Interviewer: One aspartate on our target, an OsmC family peroxiredoxin from Halobacteria, is cradled by the starting nanobody's CDR2 loop.

The target is: MPVRTSEATWRGDLRDGDGDFVVGDDVFEGEFTFVSRFQEGEEGKTNPEELIGAAHASCFSMALANGLAQDEYDPERIHTTASVHLEDGAITRIELDVEAEIPEIDDETFQEYVSEAKSGCPVSQALSAVEIEANATLA

The nanobody is: QVQLVESGGGLVQAGGSLRLSCAASGFRARVYSTAWYRQAPGKEREWVAAITGLRATKKYADSVKGRFTISRDNAKNTVYLQMNSLKPEDTAVYYCYVDRMGEYWGQGTQVTVSA

Backbone model:
Amino acid sequence: MPVRTSEATWRGDLRDGDGDFVVGDDVFEGEFTFVSRFQEGEEGKTNPEELIGAAHASCFSMALANGLAQDEYDPERIHTTASVHLEDGAITRIELDVEAEIPEIDDETFQEYVSEAKSGCPVSQALSAVEIEANATLA
Amino acid sequence: QVQLVESGGGLVQAGGSLRLSCAASGFRARVYSTAWYRQAPGKEREWVAAITGLRATKKYADSVKGRFTISRDNAKNTVYLQMNSLKPEDTAVYYCYVDRMGEYWGQGTQVTVSA
């Protein structure tokens, strides 16, 4: 497996400084500040919590698709929204809200695959100190 | 943390039977496709059989159809390969395999079929 690289540069102090990041070989980049992370946000800027959320939602969706496809289900669409909670200087909880379109599957079976994807996705494993909940619906 | 451990190999005469076990830990095997592969000396590793997730669809290589049966005991988190009517050509190291957002292989178990 390849090693993946991302970079961030911060300038100044926490409250008045600013930062930017680059993911991979210029795949995308963004900006972050104290305001975008700890207050109401800033248009066009993001924060570490949103980046973790994107990584987690992506990893979960891939893991769910992998489990389903191996059992010959056809996951036409998996949409995952990650809500990342920062409390008292720590990321404490992530909620994964999932909507999926999968022909020929019943809800009980779907929930078993969701449960495995929640625990088995590599980002979930890396975030083992975080309380992770998955709420999934068949469309 | 994910671990696959094969057992049940050994020496058997042609026409005999063996049952291989693949004990899984660190994940629930019943929601993944588990496959058996084998590698004879000087040859490339080849696929033998697979059982899928909750549907438990069973698939076999042509060379073993009718002789080998794959199964899974969900309570024991273990996948089995029942090998009947064994031939010298079945002599190989047998490996258990799972793709759980990465490839996982057991250490293998030796099967030797004497003429």

How do they meet?

Designer: That aspartate is D71, in an acidic patch with E72, E112 and E116. CDR1 lies against E112 and E116, and CDR3 reaches M62, A63 and P122. Mutations are always in the binder, and their contact partners in the target. Numbering runs sequentially along each chain, without an antibody scheme. Every structure and binding effect here comes from computation rather than experiment.

Interviewer: Y32 hydrogen-bonds to E116, while R55 bonds to D71 and E72 and rests against Y73. What consequence does Y32Q+R55T have?

Designer: Predicted binding becomes much weaker, with no reliable placement of the nanobody. Either lost side chain could be responsible.

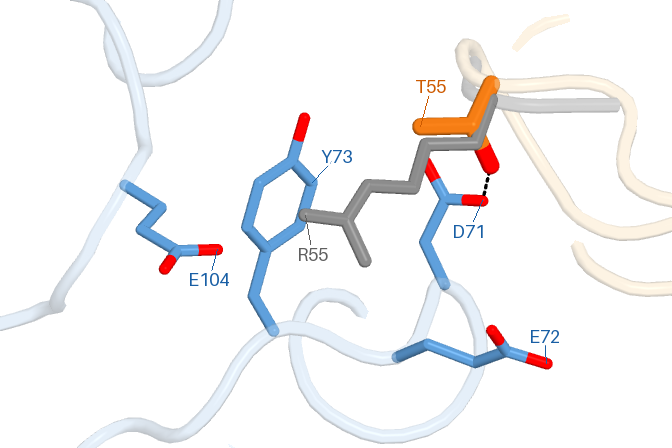
R55T near D71, E72, Y73 and E104, with the old side chain gray, the new one orange and target residues blue. The close-ups each come from a single predicted structure, whose polar contacts are dashed; the text follows the consensus of the predictions, so the two can differ.

Interviewer: R30 forms a salt bridge with E112, and D99's backbone bonds to N66 and Q70. What would you expect from R30K+D99N?

Designer: Expect stronger binding, probably, so this becomes the template, our base for further mutations. K30 only grazes E112, and N99 keeps the Q70 bond. Removing a negative charge near an acidic surface may help, though the pair doesn't separate the causes.

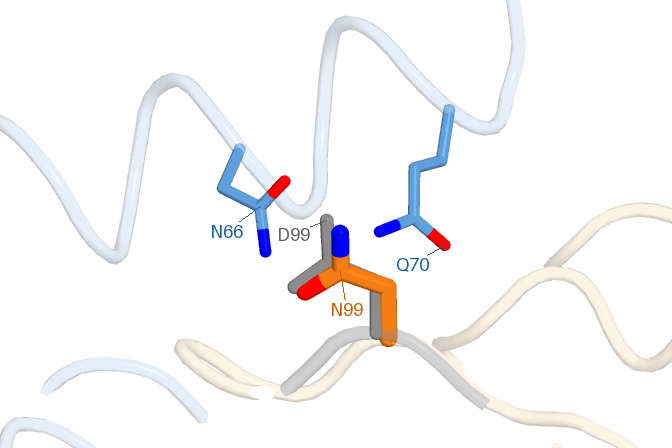
D99N beside the target's N66 and Q70.

Interviewer: K30 grazes E112, and T52 hydrogen-bonds to D71. Would K30D+T52H tighten or loosen the grip?

Designer: Loosen it greatly, in the prediction, leaving no trustworthy pose. Aspartate may repel E112, or histidine may crowd D71.

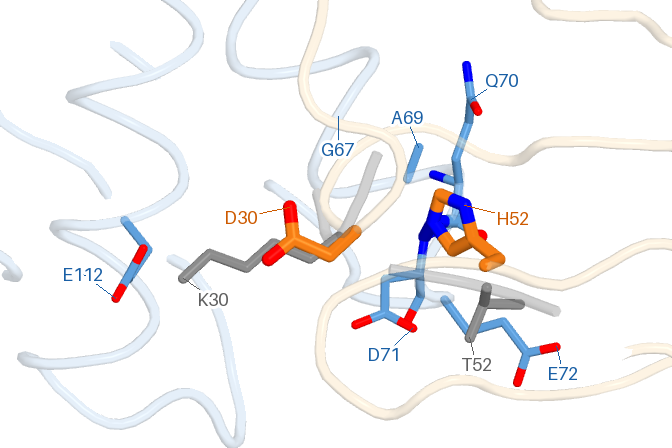
K30D+T52H with the target's Q70, D71, E72 and E112.

Interviewer: R55 holds D71, E72 and Y73. What does R55F alone do?

Designer: Modelled binding becomes far weaker, and the docking is uncertain. A phenyl ring lacks arginine's charge and hydrogen-bond donors, which this acidic corner probably needs.

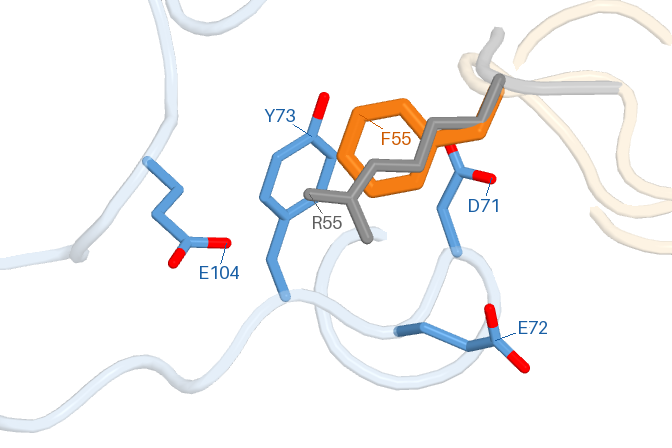
R55F laid onto the template's pose, by the target's D71, E72, Y73 and E104.

Interviewer: In CDR3, R100 forms a salt bridge with E116. What should we expect from R100S?

Designer: Expect much weaker binding. Serine finds no lasting partner and the nanobody shifts: R28 and K30 pair with E116, while Y32 loses its bond there. R100 seems to hold the orientation.

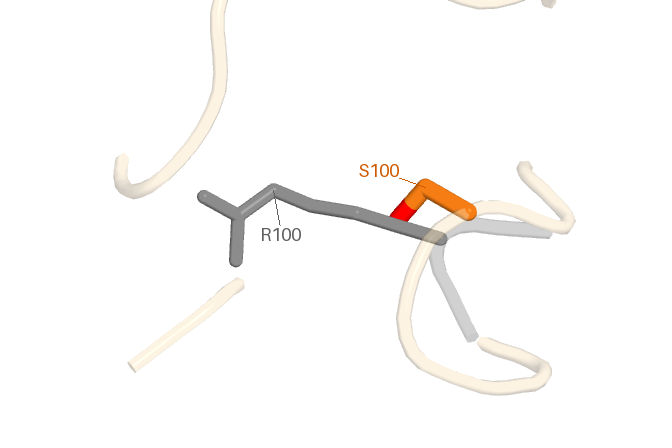
R100S, with the old binder laid onto the new pose.

Interviewer: S33 lies against Q70 and bonds to it through the backbone, and A56 skims D71. Would S33A+A56R tighten or loosen things?

Designer: Neither, by the prediction, so the template stays. The contacts persist, probably because a backbone bond needs no serine hydroxyl, and the arginine scarcely engages D71.

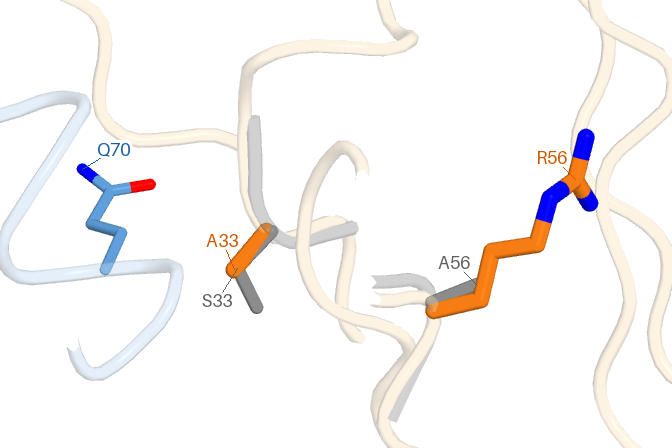
S33A+A56R with the target's Q70.

Interviewer: T57, in CDR2, hardly reaches E72. What follows from T57F?

Designer: Computed binding becomes stronger, and this candidate is the new template. The ring settles against E72, plausibly covering surface that threonine is too small to reach.

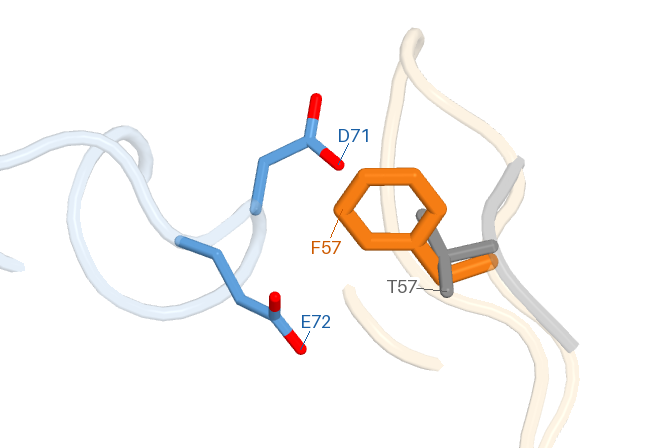
T57F beside the target's D71 and E72.

Interviewer: K30 makes only glancing contact with E112. What would you expect from the reversal, K30R?

Designer: Expect roughly unchanged binding, so K30 stays. The E112 salt bridge returns and R28 bonds to S115, without evident benefit. That suggests D99N supplies the earlier gain.

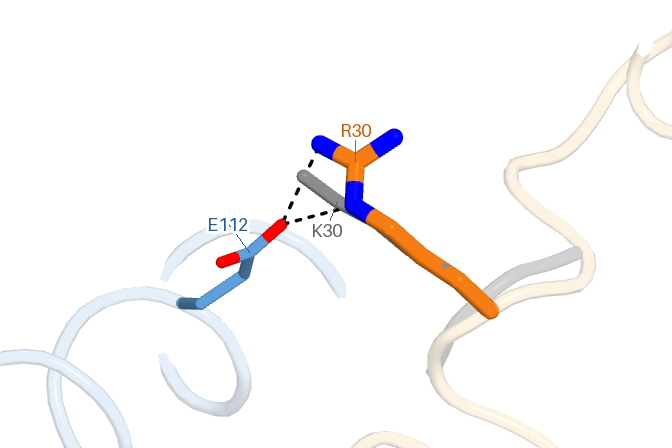
K30R beside the target's E112.

Interviewer: G53's backbone bonds to D71. Would G53S tighten or loosen the grip?

Designer: Loosen it sharply, the prediction says, with no settled pose. The loop may lack room for a side chain, or need a backbone shape that favors glycine.

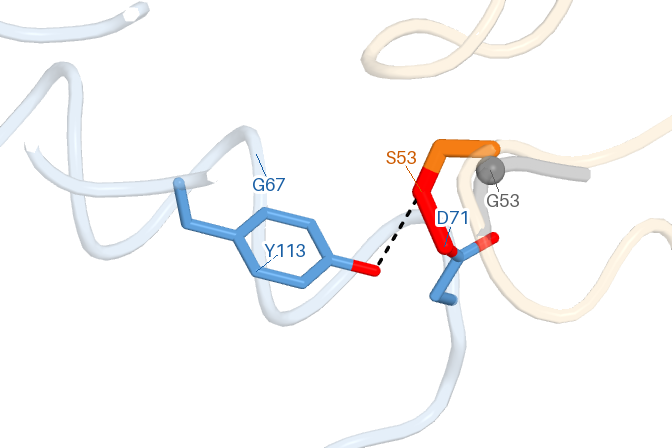
G53S among the target's G67, D71 and Y113.

Interviewer: F57 rests on E72, and R100 pairs with E116 and touches G120. What consequence does F57T+R100F have?

Designer: Predicted binding becomes much weaker. Neither replacement keeps a stable contact, the pose moves, and Y32 again loses its E116 bond. Both mutations may cost something, but bulk apparently cannot replace R100's charge.

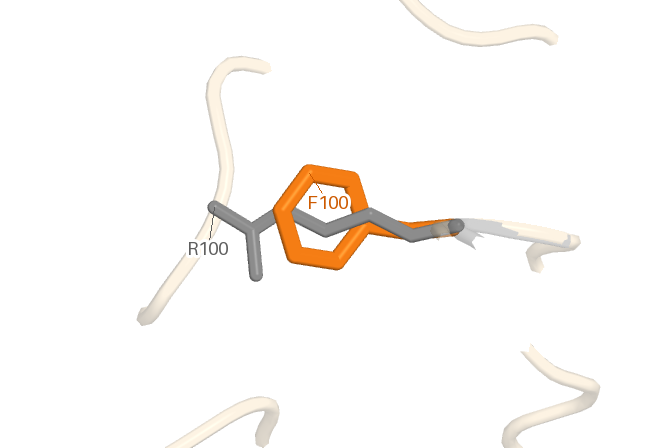
R100F, with the old binder laid onto the new pose.

Interviewer: In CDR1, F27 brushes E116 and R28 forms a salt bridge with E112. What would you expect from F27N+R28K?

Designer: Expect far weaker binding, with no dependable docking. F27 may support the loop's shape, or lysine may substitute poorly for arginine.

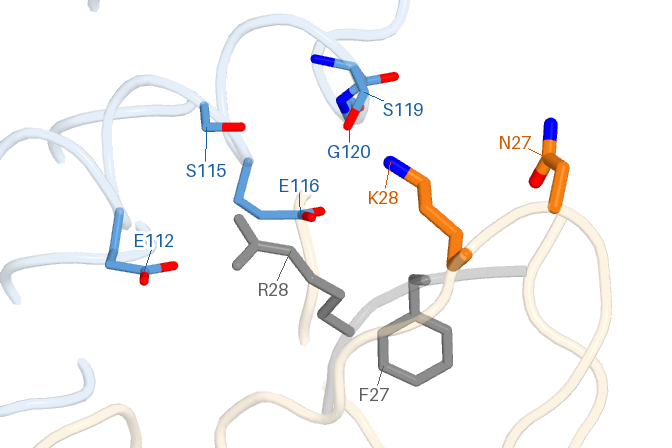
F27N+R28K laid onto the template's pose, near the target's E112, S115 and E116.

Interviewer: V31 sits against Y113 and E116. L54 nestles among T109, E112 and Y113, its backbone bonding to D71 and Y113. Would V31S+L54T tighten or loosen the hold?

Designer: Loosen it greatly, as modelled, and no convincing pose emerges. Smaller polar side chains probably give up packing around Y113, though I can't apportion the loss.

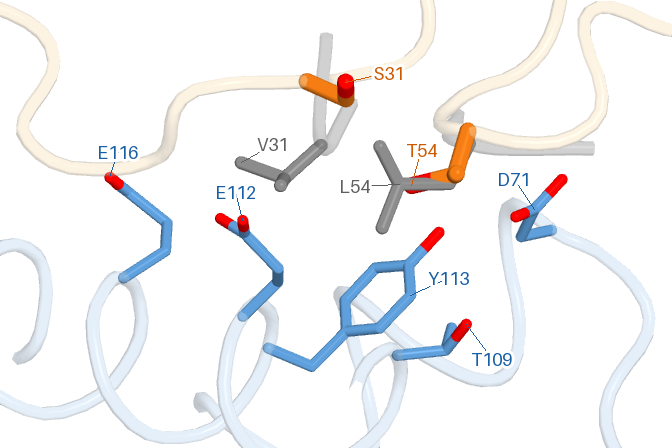
V31S+L54T laid onto the template's pose, near the target's T109, E112, Y113 and E116.

Interviewer: With leucine against T109, E112 and Y113, what does L54F do?

Designer: Predicted binding is essentially unchanged, and leucine stays. Phenylalanine keeps the same packing partners and backbone bonds, so the spot seems to accept another large side chain.

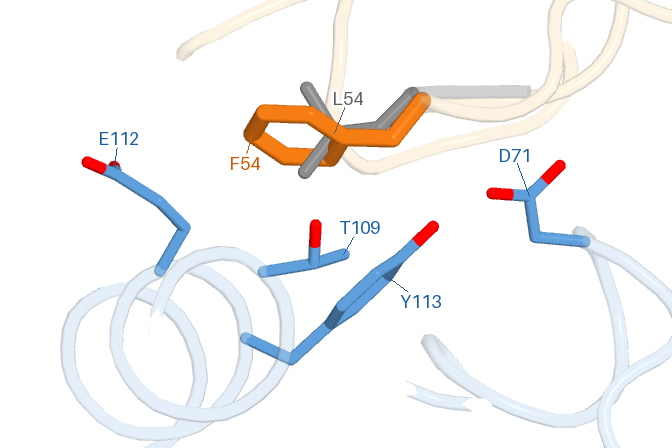
L54F among the target's D71, T109, E112 and Y113.

Interviewer: Y32 both leans on E116 and hydrogen-bonds to it. What do you expect from Y32S?

Designer: Expect about the same binding, and no change of template. Serine just skims E116, and the V31 contact with Y113, the S33 bond to Q70 and the M101 contact with N66 disappear. The contacts don't explain that tolerance.

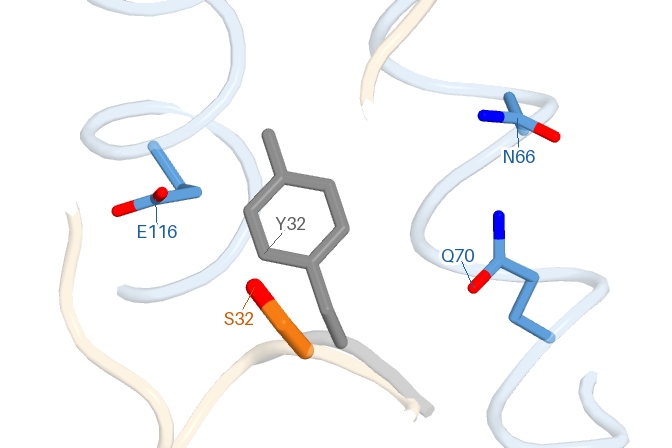
Y32S with the target's N66, Q70 and E116.

Interviewer: V31 touches Y113 and E116, and S33 engages Q70. Would V31T+S33L tighten or loosen the grip?

Designer: Tighten it, by the prediction, and both mutations join the template. The partners are unchanged. Threonine preserves valine's branched shape and leucine may cover Q70 better, but neither can be credited alone.

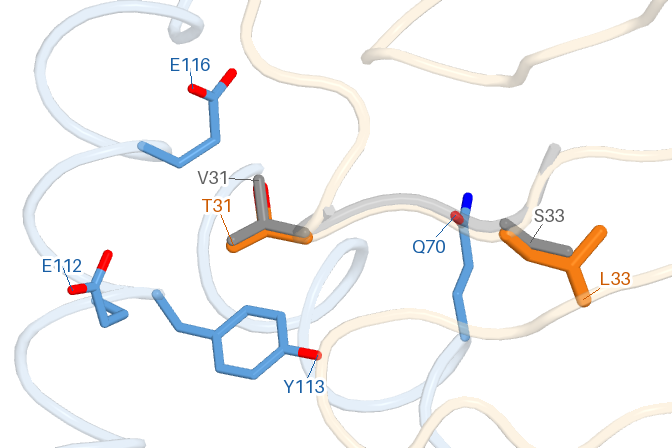
V31T+S33L with the target's Q70, E112, Y113 and E116.

Interviewer: T34 has no consistent partner, while L54 still meets T109, E112 and Y113. What comes of T34V+L54K?

Designer: Computed binding stays about level, so neither is kept. V34 remains out of contact, and K54 retains leucine's contacts while adding a salt bridge to E112. The cost of stripping water from those charges may cancel the benefit.

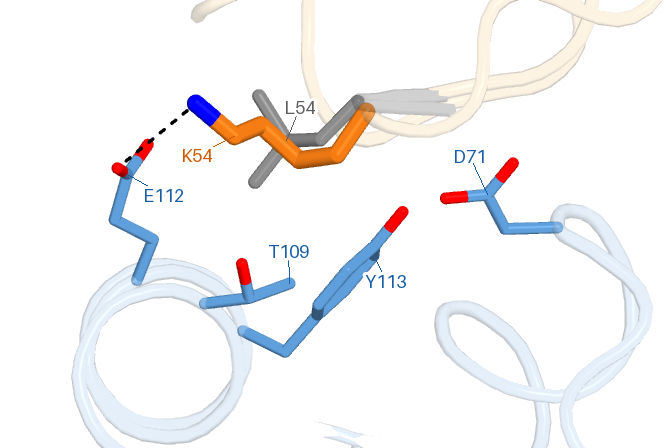
L54K among the target's D71, T109, E112 and Y113.

Interviewer: F27 grazes E116, and N99's backbone now bonds to both N66 and Q70. What would you expect from F27D+N99E?

Designer: Expect much weaker binding. D27 makes no lasting contact, and E99 keeps only the Q70 bond. Despite new packing by T52 and L54, Y32 loses its E116 bond, T31 leaves Y113, and K30 loses the E112 salt bridge it has in this template. The acidic surface probably repels the added negative charge.

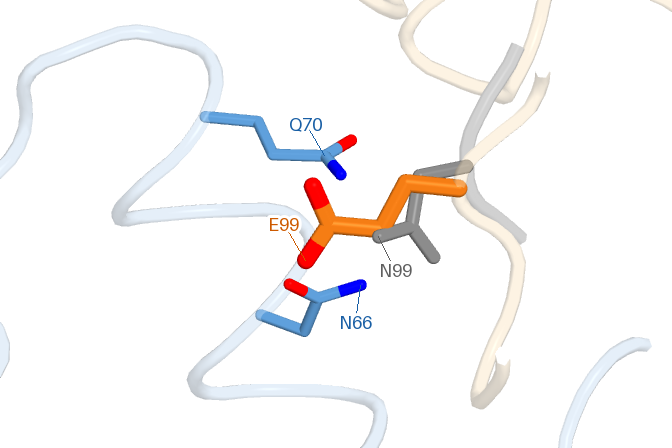
N99E beside the target's N66 and Q70.

Interviewer: Which candidate is best overall?

Designer: The one carrying R30K+V31T+S33L+T57F+D99N, predicted to bind far better than the start, with a confidently modelled interface.

Its sequence is: QVQLVESGGGLVQAGGSLRLSCAASGFRAKTYLTAWYRQAPGKEREWVAAITGLRAFKKYADSVKGRFTISRDNAKNTVYLQMNSLKPEDTAVYYCYVNRMGEYWGQGTQVTVSA

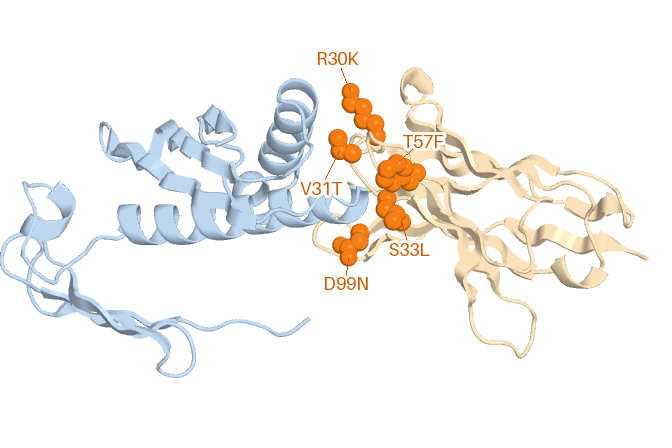
The final complex, with the target pale blue, the binder pale orange and side chains that differ from the start as orange spheres.

Interviewer: So what does this target want from a binder?

Designer: The predictions favor a CDR2 that wraps D71 using T52, a glycine at 53 and an arginine at 55, which also pairs with E104 in the final model. Beside E72 they favor an aromatic ring at 57, accompanying K59's salt bridge. Position 54 accepts leucine, phenylalanine or lysine, all long enough to pack around Y113.

In CDR3, they favor arginine at 100 for E116 and a neutral residue at 99, with M101 lying against M62, A63 and P122. In CDR1, they favor T31 and L33 together, while 30 takes lysine or arginine and 32 tolerates serine. They argue against adding acidic residues to these loops, enlarging G53, shrinking 31 and 54 together, or giving up the arginines at 55 and 100.